# Point mutants of a minibinder against a Spo0E family phosphatase

The target was an aspartyl-phosphate phosphatase Spo0E family protein from Bacillaceae.

Target sequence: MVLGTVSALQETIDEFRQSMYELAKKKGISDPRVIKISQQLDGKIIMLQKIIYHSQSLSTAKTLYYDEQD

Starting binder sequence: GINFFVVPHKGKPVVIITITEGDNVTIFAKTFDSETDARKTLVELSLFATEIEKGLASYEELGKMIKNFTPISKEELKKLI

Folding the sequences together gives this model.
């Protein structure tokens, strides 16, 4: 579940960032659509950061247990 | 990788920059007086960062652009998001 969610979210972030970059080069940084995309990216990037922090905590706990298996 | 986003803090917009190079993560923050100024700055920095990723600009130039940003810790970032 988490890995599929991270992959989908990262893919969406990459698409939005590229769209924002191309639109800003054509229309300028103050274009309303550029601003809108940048606002939509905030939520997605914050969500990704929270998922990574949670996954890092889980990975750290798993690493402590699973390192002894190897 | 370089990511940019805005979070509200104490009623003001704060622009956050995260720079990841291997195991090193560097985080900068700047509080703005208006959403418009924060957003304009974030978009400008995001475009410049994309130029860096394409090999058309440098991290040194980015450092000059964010000279007025304050470095913050990962713990501080977690409290903001």
């Amino acid at each position: 579940m988490v890995l599929g969610t991270v992959s989908a979210l990262q893919e969406t972030i990459d698409e939005f960032r590229q769209s924002m970059y191309e639109l800003a080069k054509k229309k300028g940084i103050s274009d309303p659509r550029v601003i809108k995309i940048s606002q939509q990216l905030d939520g997605k990037i914050i969500m990704l950061q929270k998922i990574i922090y949670h996954s890092q905590s889980l990975s750290t706990a798993k690493t402590l247990y699973y390192d002894e298996q190897d | 990788g370089i990511n940019f986003f805005v979070v509200p803090h104490k009623g003001k917009p704060v622009v956050i920059i995260t720079i990841t190079e291997g195991d090193n993560v560097t985080i900068f923050a700047k509080t703005f007086d208006s959403e418009t100024d924060a957003r304009k700055t974030l978009v400008e920095l995001s475009l410049f960062a994309t130029e860096i990723e394409k090999g058309l600009a440098s991290y040194e130039e980015l450092g000059k652009m964010i000279k007025n940003f304050t470095p913050i810790s990962k713990e501080e970032l977690k409290k903001l998001i």

All structures and changes in binding described here were computed, not measured.

## 1. Val43Tyr

The Val43Tyr mutant showed a loss in predicted binding relative to the starting design, which remained the incumbent, or best design so far. Val43, in the binder's first helix, had rested against target Ile29 and Val34. Tyrosine kept Ile29 and reached target Tyr21 and Ala24 but left Val34, while binder Glu44 and Leu47 lost their contacts with Ile29 and Ala24, respectively. The ring was probably too large to fit without disturbing its neighbours.

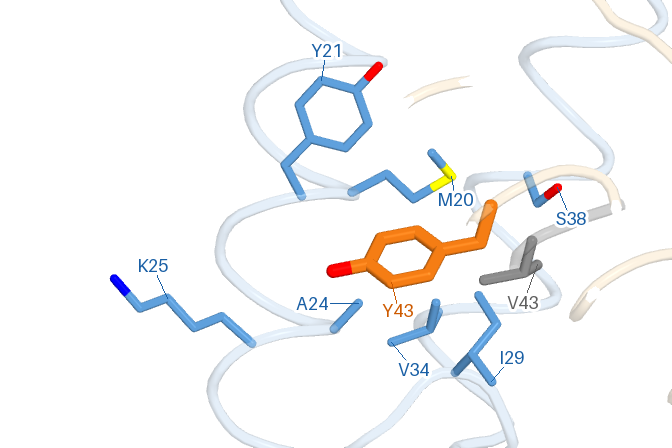
Val43Tyr is shown with the old side chain in gray, the new one in orange and target residues, including Tyr21, Ala24, Ile29 and Val34, in blue. In every panel, a dashed line is a polar contact in that particular model; the text counts only contacts that most of the models share.

## 2. Leu47Arg

Leu47Arg left predicted binding essentially unchanged and was not kept. Leucine, in the first helix, had lain against target Tyr21 and Ala24, whereas arginine touched only Tyr21. The aliphatic part of arginine may have stood in for much of the leucine.

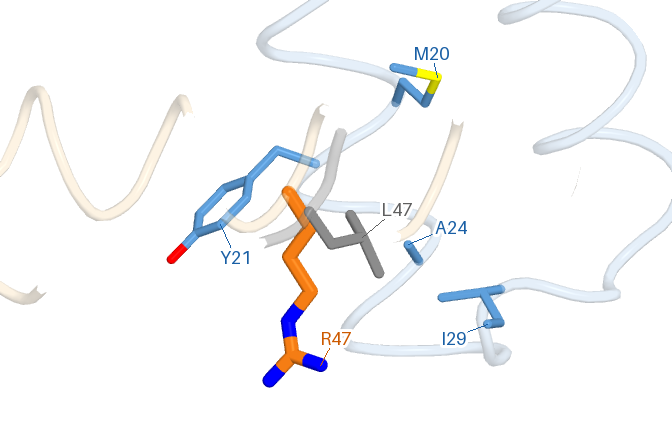
Leu47Arg is shown beside target Met20, Tyr21, Ala24 and Ile29.

## 3. Glu51Asp

The Glu51Asp mutant was predicted to bind more tightly than the incumbent and replaced it. Both acids at this first-helix position formed a hydrogen bond with target Tyr21, but aspartate also sat closely against that residue. Being one methylene shorter plausibly allowed a snugger fit while preserving the polar contact.

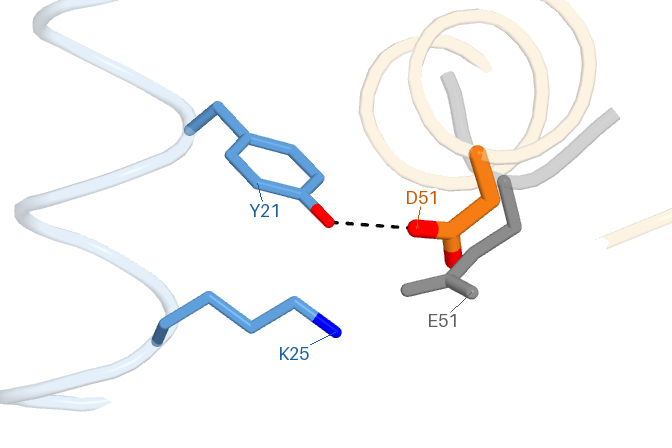
Glu51Asp is shown with target Tyr21 and Lys25.

## 4. Glu53Ile

Judged against the incumbent, the modelled hold of Glu53Ile was neither firmer nor looser, and the mutation was dropped. In the incumbent's model, Glu53 of the first helix only grazed target Arg17, and isoleucine made no consistent contact. There was apparently little to lose.

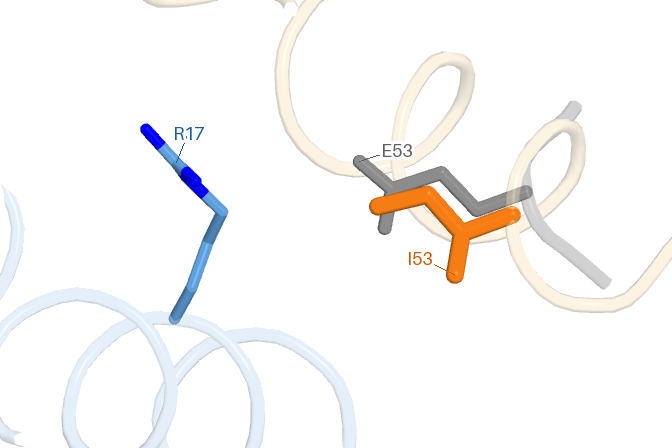
Glu53Ile is shown near target Arg17.

## 5. Leu77Met

With Leu77Met, the binder was expected to bind about as well as before, so leucine stayed. Leu77, in the third helix, had lightly touched target Gln49 and Tyr53. Flexible methionine settled more fully against Tyr53, without evident benefit.

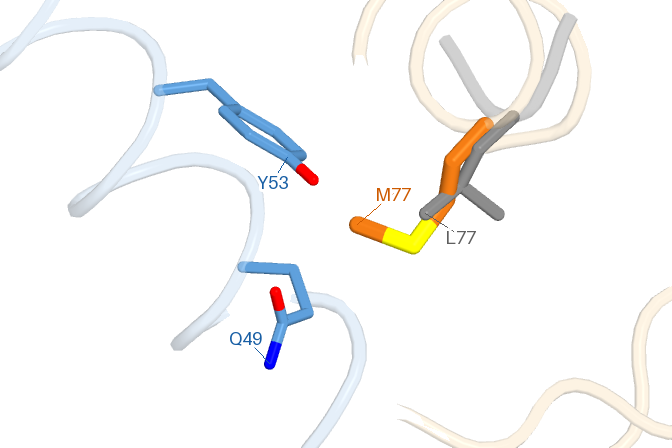
Leu77Met is shown with target Gln49 and Tyr53.

## 6. Phe5Gly

Set against the incumbent, Phe5Gly was inferior in computed binding and was discarded. From the first strand, Phe5 had covered Asp42, Ile45, Ile46 and Gln49 along a target helix. Glycine retained only a marginal contact with Asp42. Removing the ring probably uncovered the hydrophobic isoleucine patch and may also have loosened the strand.

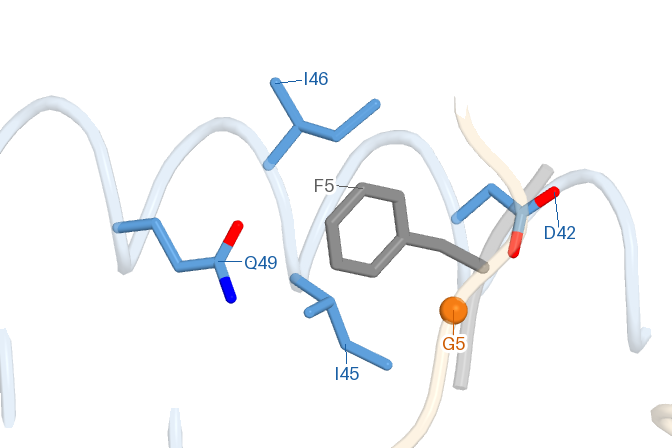
Phe5Gly is shown against target Asp42, Ile45, Ile46 and Gln49.

## 7. Phe4Val

Phe4Val gave a gain in predicted binding over the incumbent and was carried forward with Glu51Asp. This first-strand phenylalanine had only brushed target Arg17, Asp42 and Ile45, and valine brushed just Asp42 and Ile45. The contacts did not explain the gain, although the preference of β-branched residues for strands may have contributed.

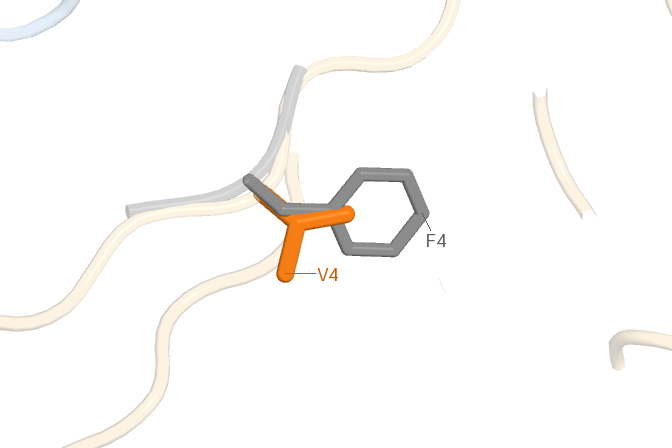
Phe4Val is shown with no target residue close enough to be drawn.

## 8. Leu47Tyr

Leu47Tyr hurt predicted binding, and the incumbent stood. Tyrosine preserved the leucine's contacts with target Tyr21 and Ala24 and added Lys25, so lost contacts were not the explanation. Since flexible arginine had been tolerated here, a broad, rigid ring may have been harder to accommodate.

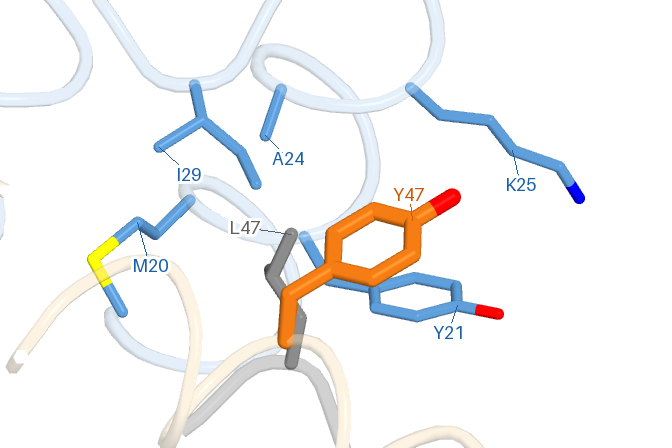
Leu47Tyr is shown among target residues including Tyr21, Ala24 and Lys25.

## 9. Phe5Arg

The Phe5Arg mutant was expected to bind less tightly than the incumbent and was set aside. Arginine lay against target Asp42 and Gln49 and hydrogen-bonded to the latter, but gave up the ring's contacts with Ile45 and Ile46. Binder Asn3 also gained a hydrogen bond to target Arg17. Together with the glycine result, this suggested that covering the isoleucines mattered more than adding polar contacts.

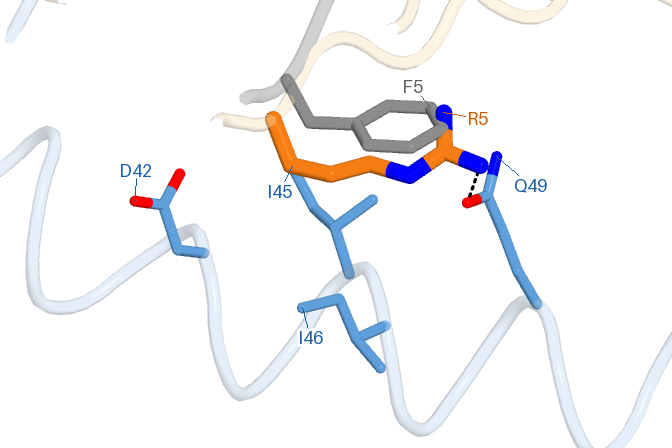
Phe5Arg is shown with target Asp42, Ile45, Ile46 and Gln49.

## 10. Glu53Asn

The computed grip of Glu53Asn matched that of the incumbent, which was retained. Glu53 formed a salt bridge with target Arg17 in this incumbent's model, whereas asparagine had no lasting target contact. Binder Asn3 meanwhile gained a hydrogen bond to Arg17. Either that bond compensated or, as the isoleucine mutant also suggested, position 53 contributed little.

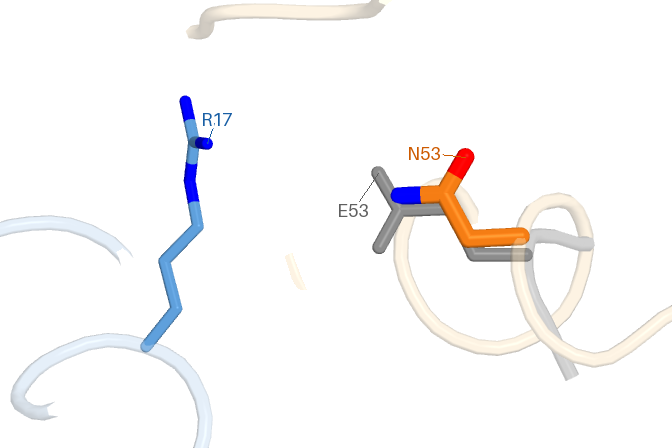
Glu53Asn is shown beside target Arg17.

## 11. Thr50Glu

As for Thr50Glu, the binder ended up with worse predicted binding, and threonine was kept. Both residues at this first-helix site leaned on target Tyr21, and the mutant added a hydrogen bond between binder Lys54 and target Gln18. The contacts thus left the loss unexplained. Another negative charge near binder Asp51 and Glu53 may have been unfavorable.

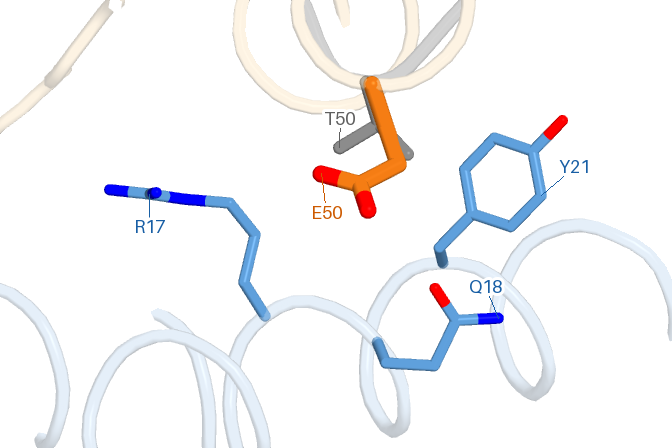
Thr50Glu is shown with target Arg17, Gln18 and Tyr21.

## 12. Val6His

Val6His was indistinguishable from the incumbent in modelled binding and was not adopted. This first-strand position hydrogen-bonded to target Asp42 through its backbone in both designs, which probably explained why the side chain could be exchanged. A new contact between binder Leu47 and target Met20 brought no apparent advantage.

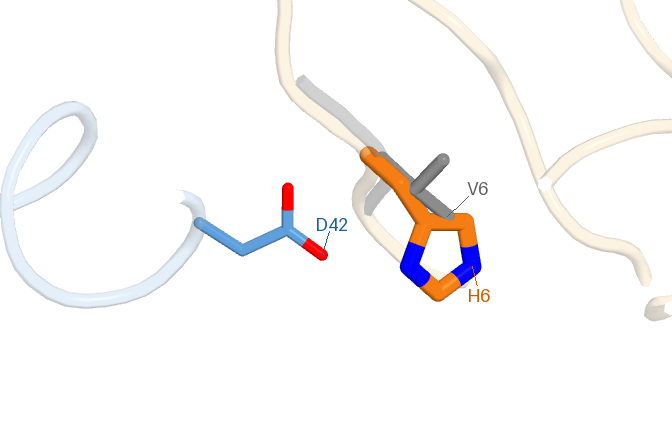
Val6His is shown near target Asp42.

## 13. Leu42Arg

For Leu42Arg, the result was a gain in computed binding, and the mutation joined Phe4Val+Glu51Asp in a new incumbent. Leucine, in the first helix, had only skimmed target Ser38 and Asp42. Arginine pressed against Ser38 and formed a salt bridge with Asp42, while binder Val43 gained contact with target Met20. A long, positively charged side chain appeared to suit the acidic site better than a hydrophobic one.

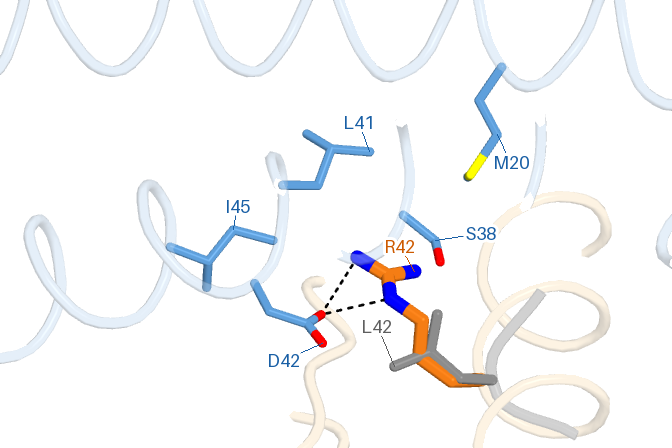
Leu42Arg is shown with target Met20, Ser38, Leu41, Asp42 and Ile45.

## 14. Ser46Ala

Ser46Ala made no clear difference to predicted binding and was not kept. Serine, in the first helix, had glancing contacts with target Arg17 and Met20, and alanine with Met20 alone. Binder Glu53 lost its salt bridge to Arg17 as binder Asn3 gained a hydrogen bond to it. The serine hydroxyl seemed dispensable.

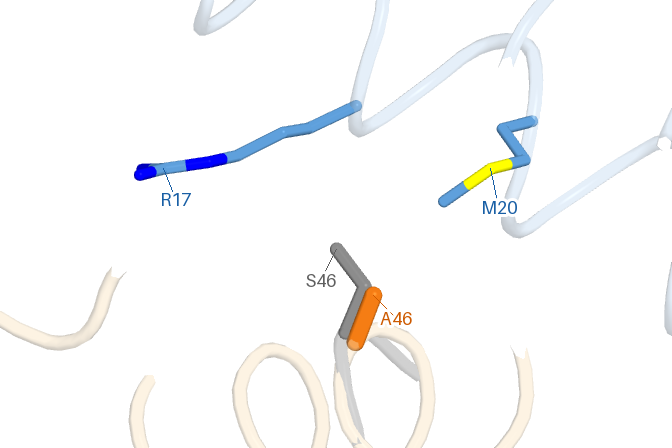
Ser46Ala is shown beside target Arg17 and Met20.

## 15. Glu44Lys

The Glu44Lys mutant was predicted to bind about as tightly as the incumbent, which stayed in place. Both first-helix side chains touched Ile29 in a target loop. That contact presumably relied on their methylene groups, leaving it insensitive to the reversal of charge.

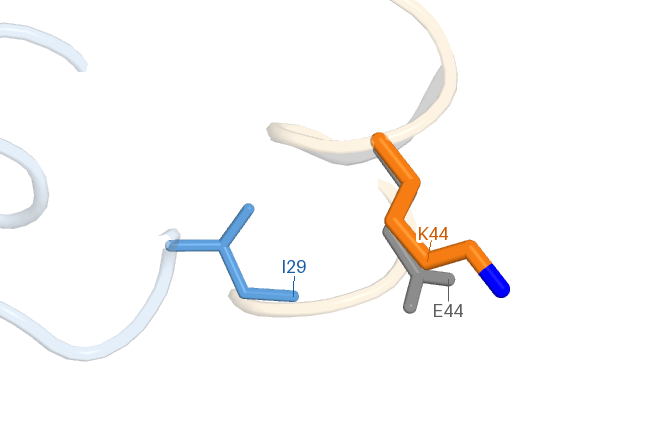
Glu44Lys is shown with target Ile29.

## 16. Arg42Tyr

Compared with the incumbent, Arg42Tyr had a far looser modelled hold on the target, and arginine was retained. Tyrosine still contacted target Ser38 and hydrogen-bonded to its backbone, but the salt bridge to target Asp42 disappeared. Binder Phe5 also lost contact with Asp42, and binder Ile81 with target Tyr53. Arginine had now outperformed both leucine and tyrosine, pointing to its charge, although the wider disturbance may have added to this large loss.

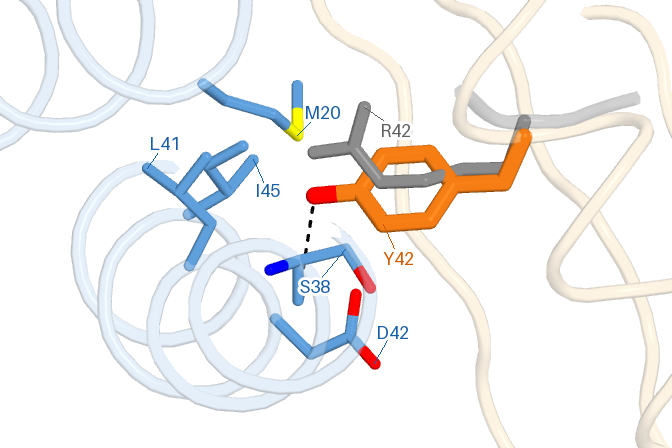
Arg42Tyr is shown among target Met20, Ser38, Leu41, Asp42 and Ile45.

## 17. Leu77Phe

With Leu77Phe, predicted binding ended up about where it had been, and the mutation was dropped. Leucine rested on target Tyr53 in this incumbent, whereas phenylalanine met target Gln49 instead. As with methionine, the site seemed to accept another hydrophobic shape without preferring it.

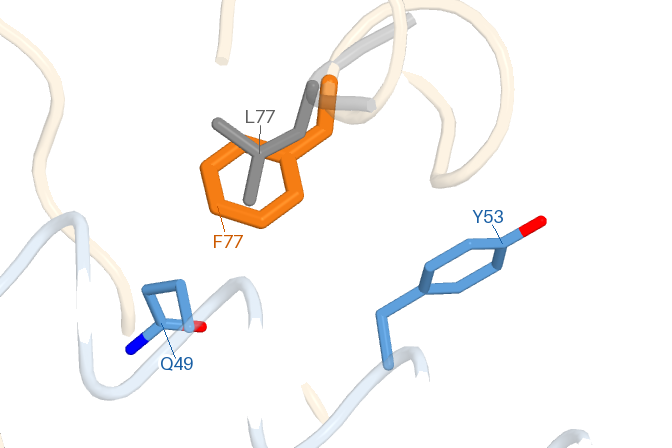
Leu77Phe is shown near target Gln49 and Tyr53.

## 18. Thr50Met

Set against the incumbent, Thr50Met was comparable in computed binding and was not carried forward. Threonine had hydrogen-bonded to target Arg17 and touched Tyr21, while methionine spread across target Arg17, Gln18 and Tyr21. Broader packing may have offset the lost bond. Tolerance of this long, neutral residue suggested that charge, more than length, had penalized glutamate.

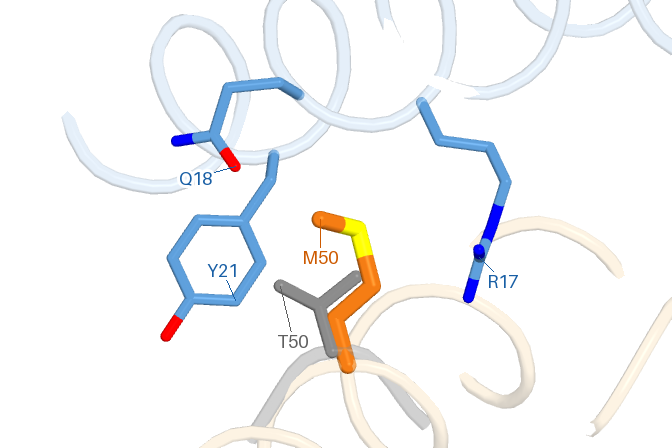
Thr50Met is shown against target Arg17, Gln18 and Tyr21.

## 19. Lys74Arg

Lys74Arg gave parity with the incumbent in predicted binding, and lysine remained. Lys74, in the third helix, had made a backbone hydrogen bond to target Tyr53, whereas arginine had only faint contacts with target Tyr53 and Gln56. The bond apparently contributed little.

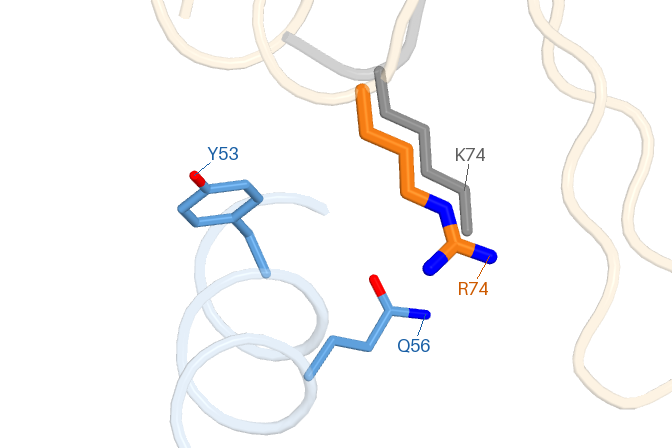
Lys74Arg is shown with target Tyr53 and Gln56.

## The best design and the target's preferences

The best design was Phe4Val+Leu42Arg+Glu51Asp. Its predicted binding was far better than that of the starting design, and its interface was modelled with confidence.

Final binder sequence: GINVFVVPHKGKPVVIITITEGDNVTIFAKTFDSETDARKTRVELSLFATDIEKGLASYEELGKMIKNFTPISKEELKKLI

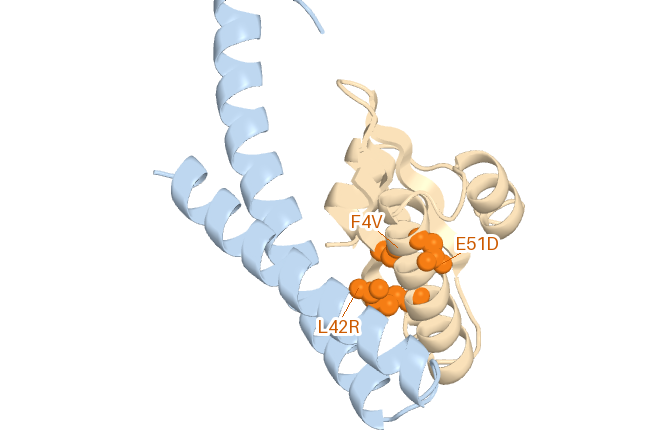
The final complex is shown with the target in pale blue, the binder in pale orange and the side chains of Phe4Val+Leu42Arg+Glu51Asp as orange spheres.

The predictions favored a binder that met target Asp42 with positive charge and covered the adjacent Ile45 and Ile46 with a large hydrophobic side chain. Binder Arg42 and Phe5 filled those roles. Binder Arg39 also formed a salt bridge with Asp42, and binder Ile81 lay against target Ile46, Gln49, Lys50 and Tyr53, although neither was tested by mutation. Around target Tyr21 and Ile29, the favored binder residues were a compact valine at 43, a non-aromatic residue at 47, a neutral one at 50 and the shorter acid, aspartate, at 51. Valine was preferred to phenylalanine at binder position 4, while positions 6, 44, 46, 53, 74 and 77 tolerated the replacements tried without benefit.

The binder changes to avoid, according to the predictions, were tyrosine at 43 or 47, glutamate at 50, glycine or arginine in place of Phe5 and, above all, tyrosine in place of Arg42.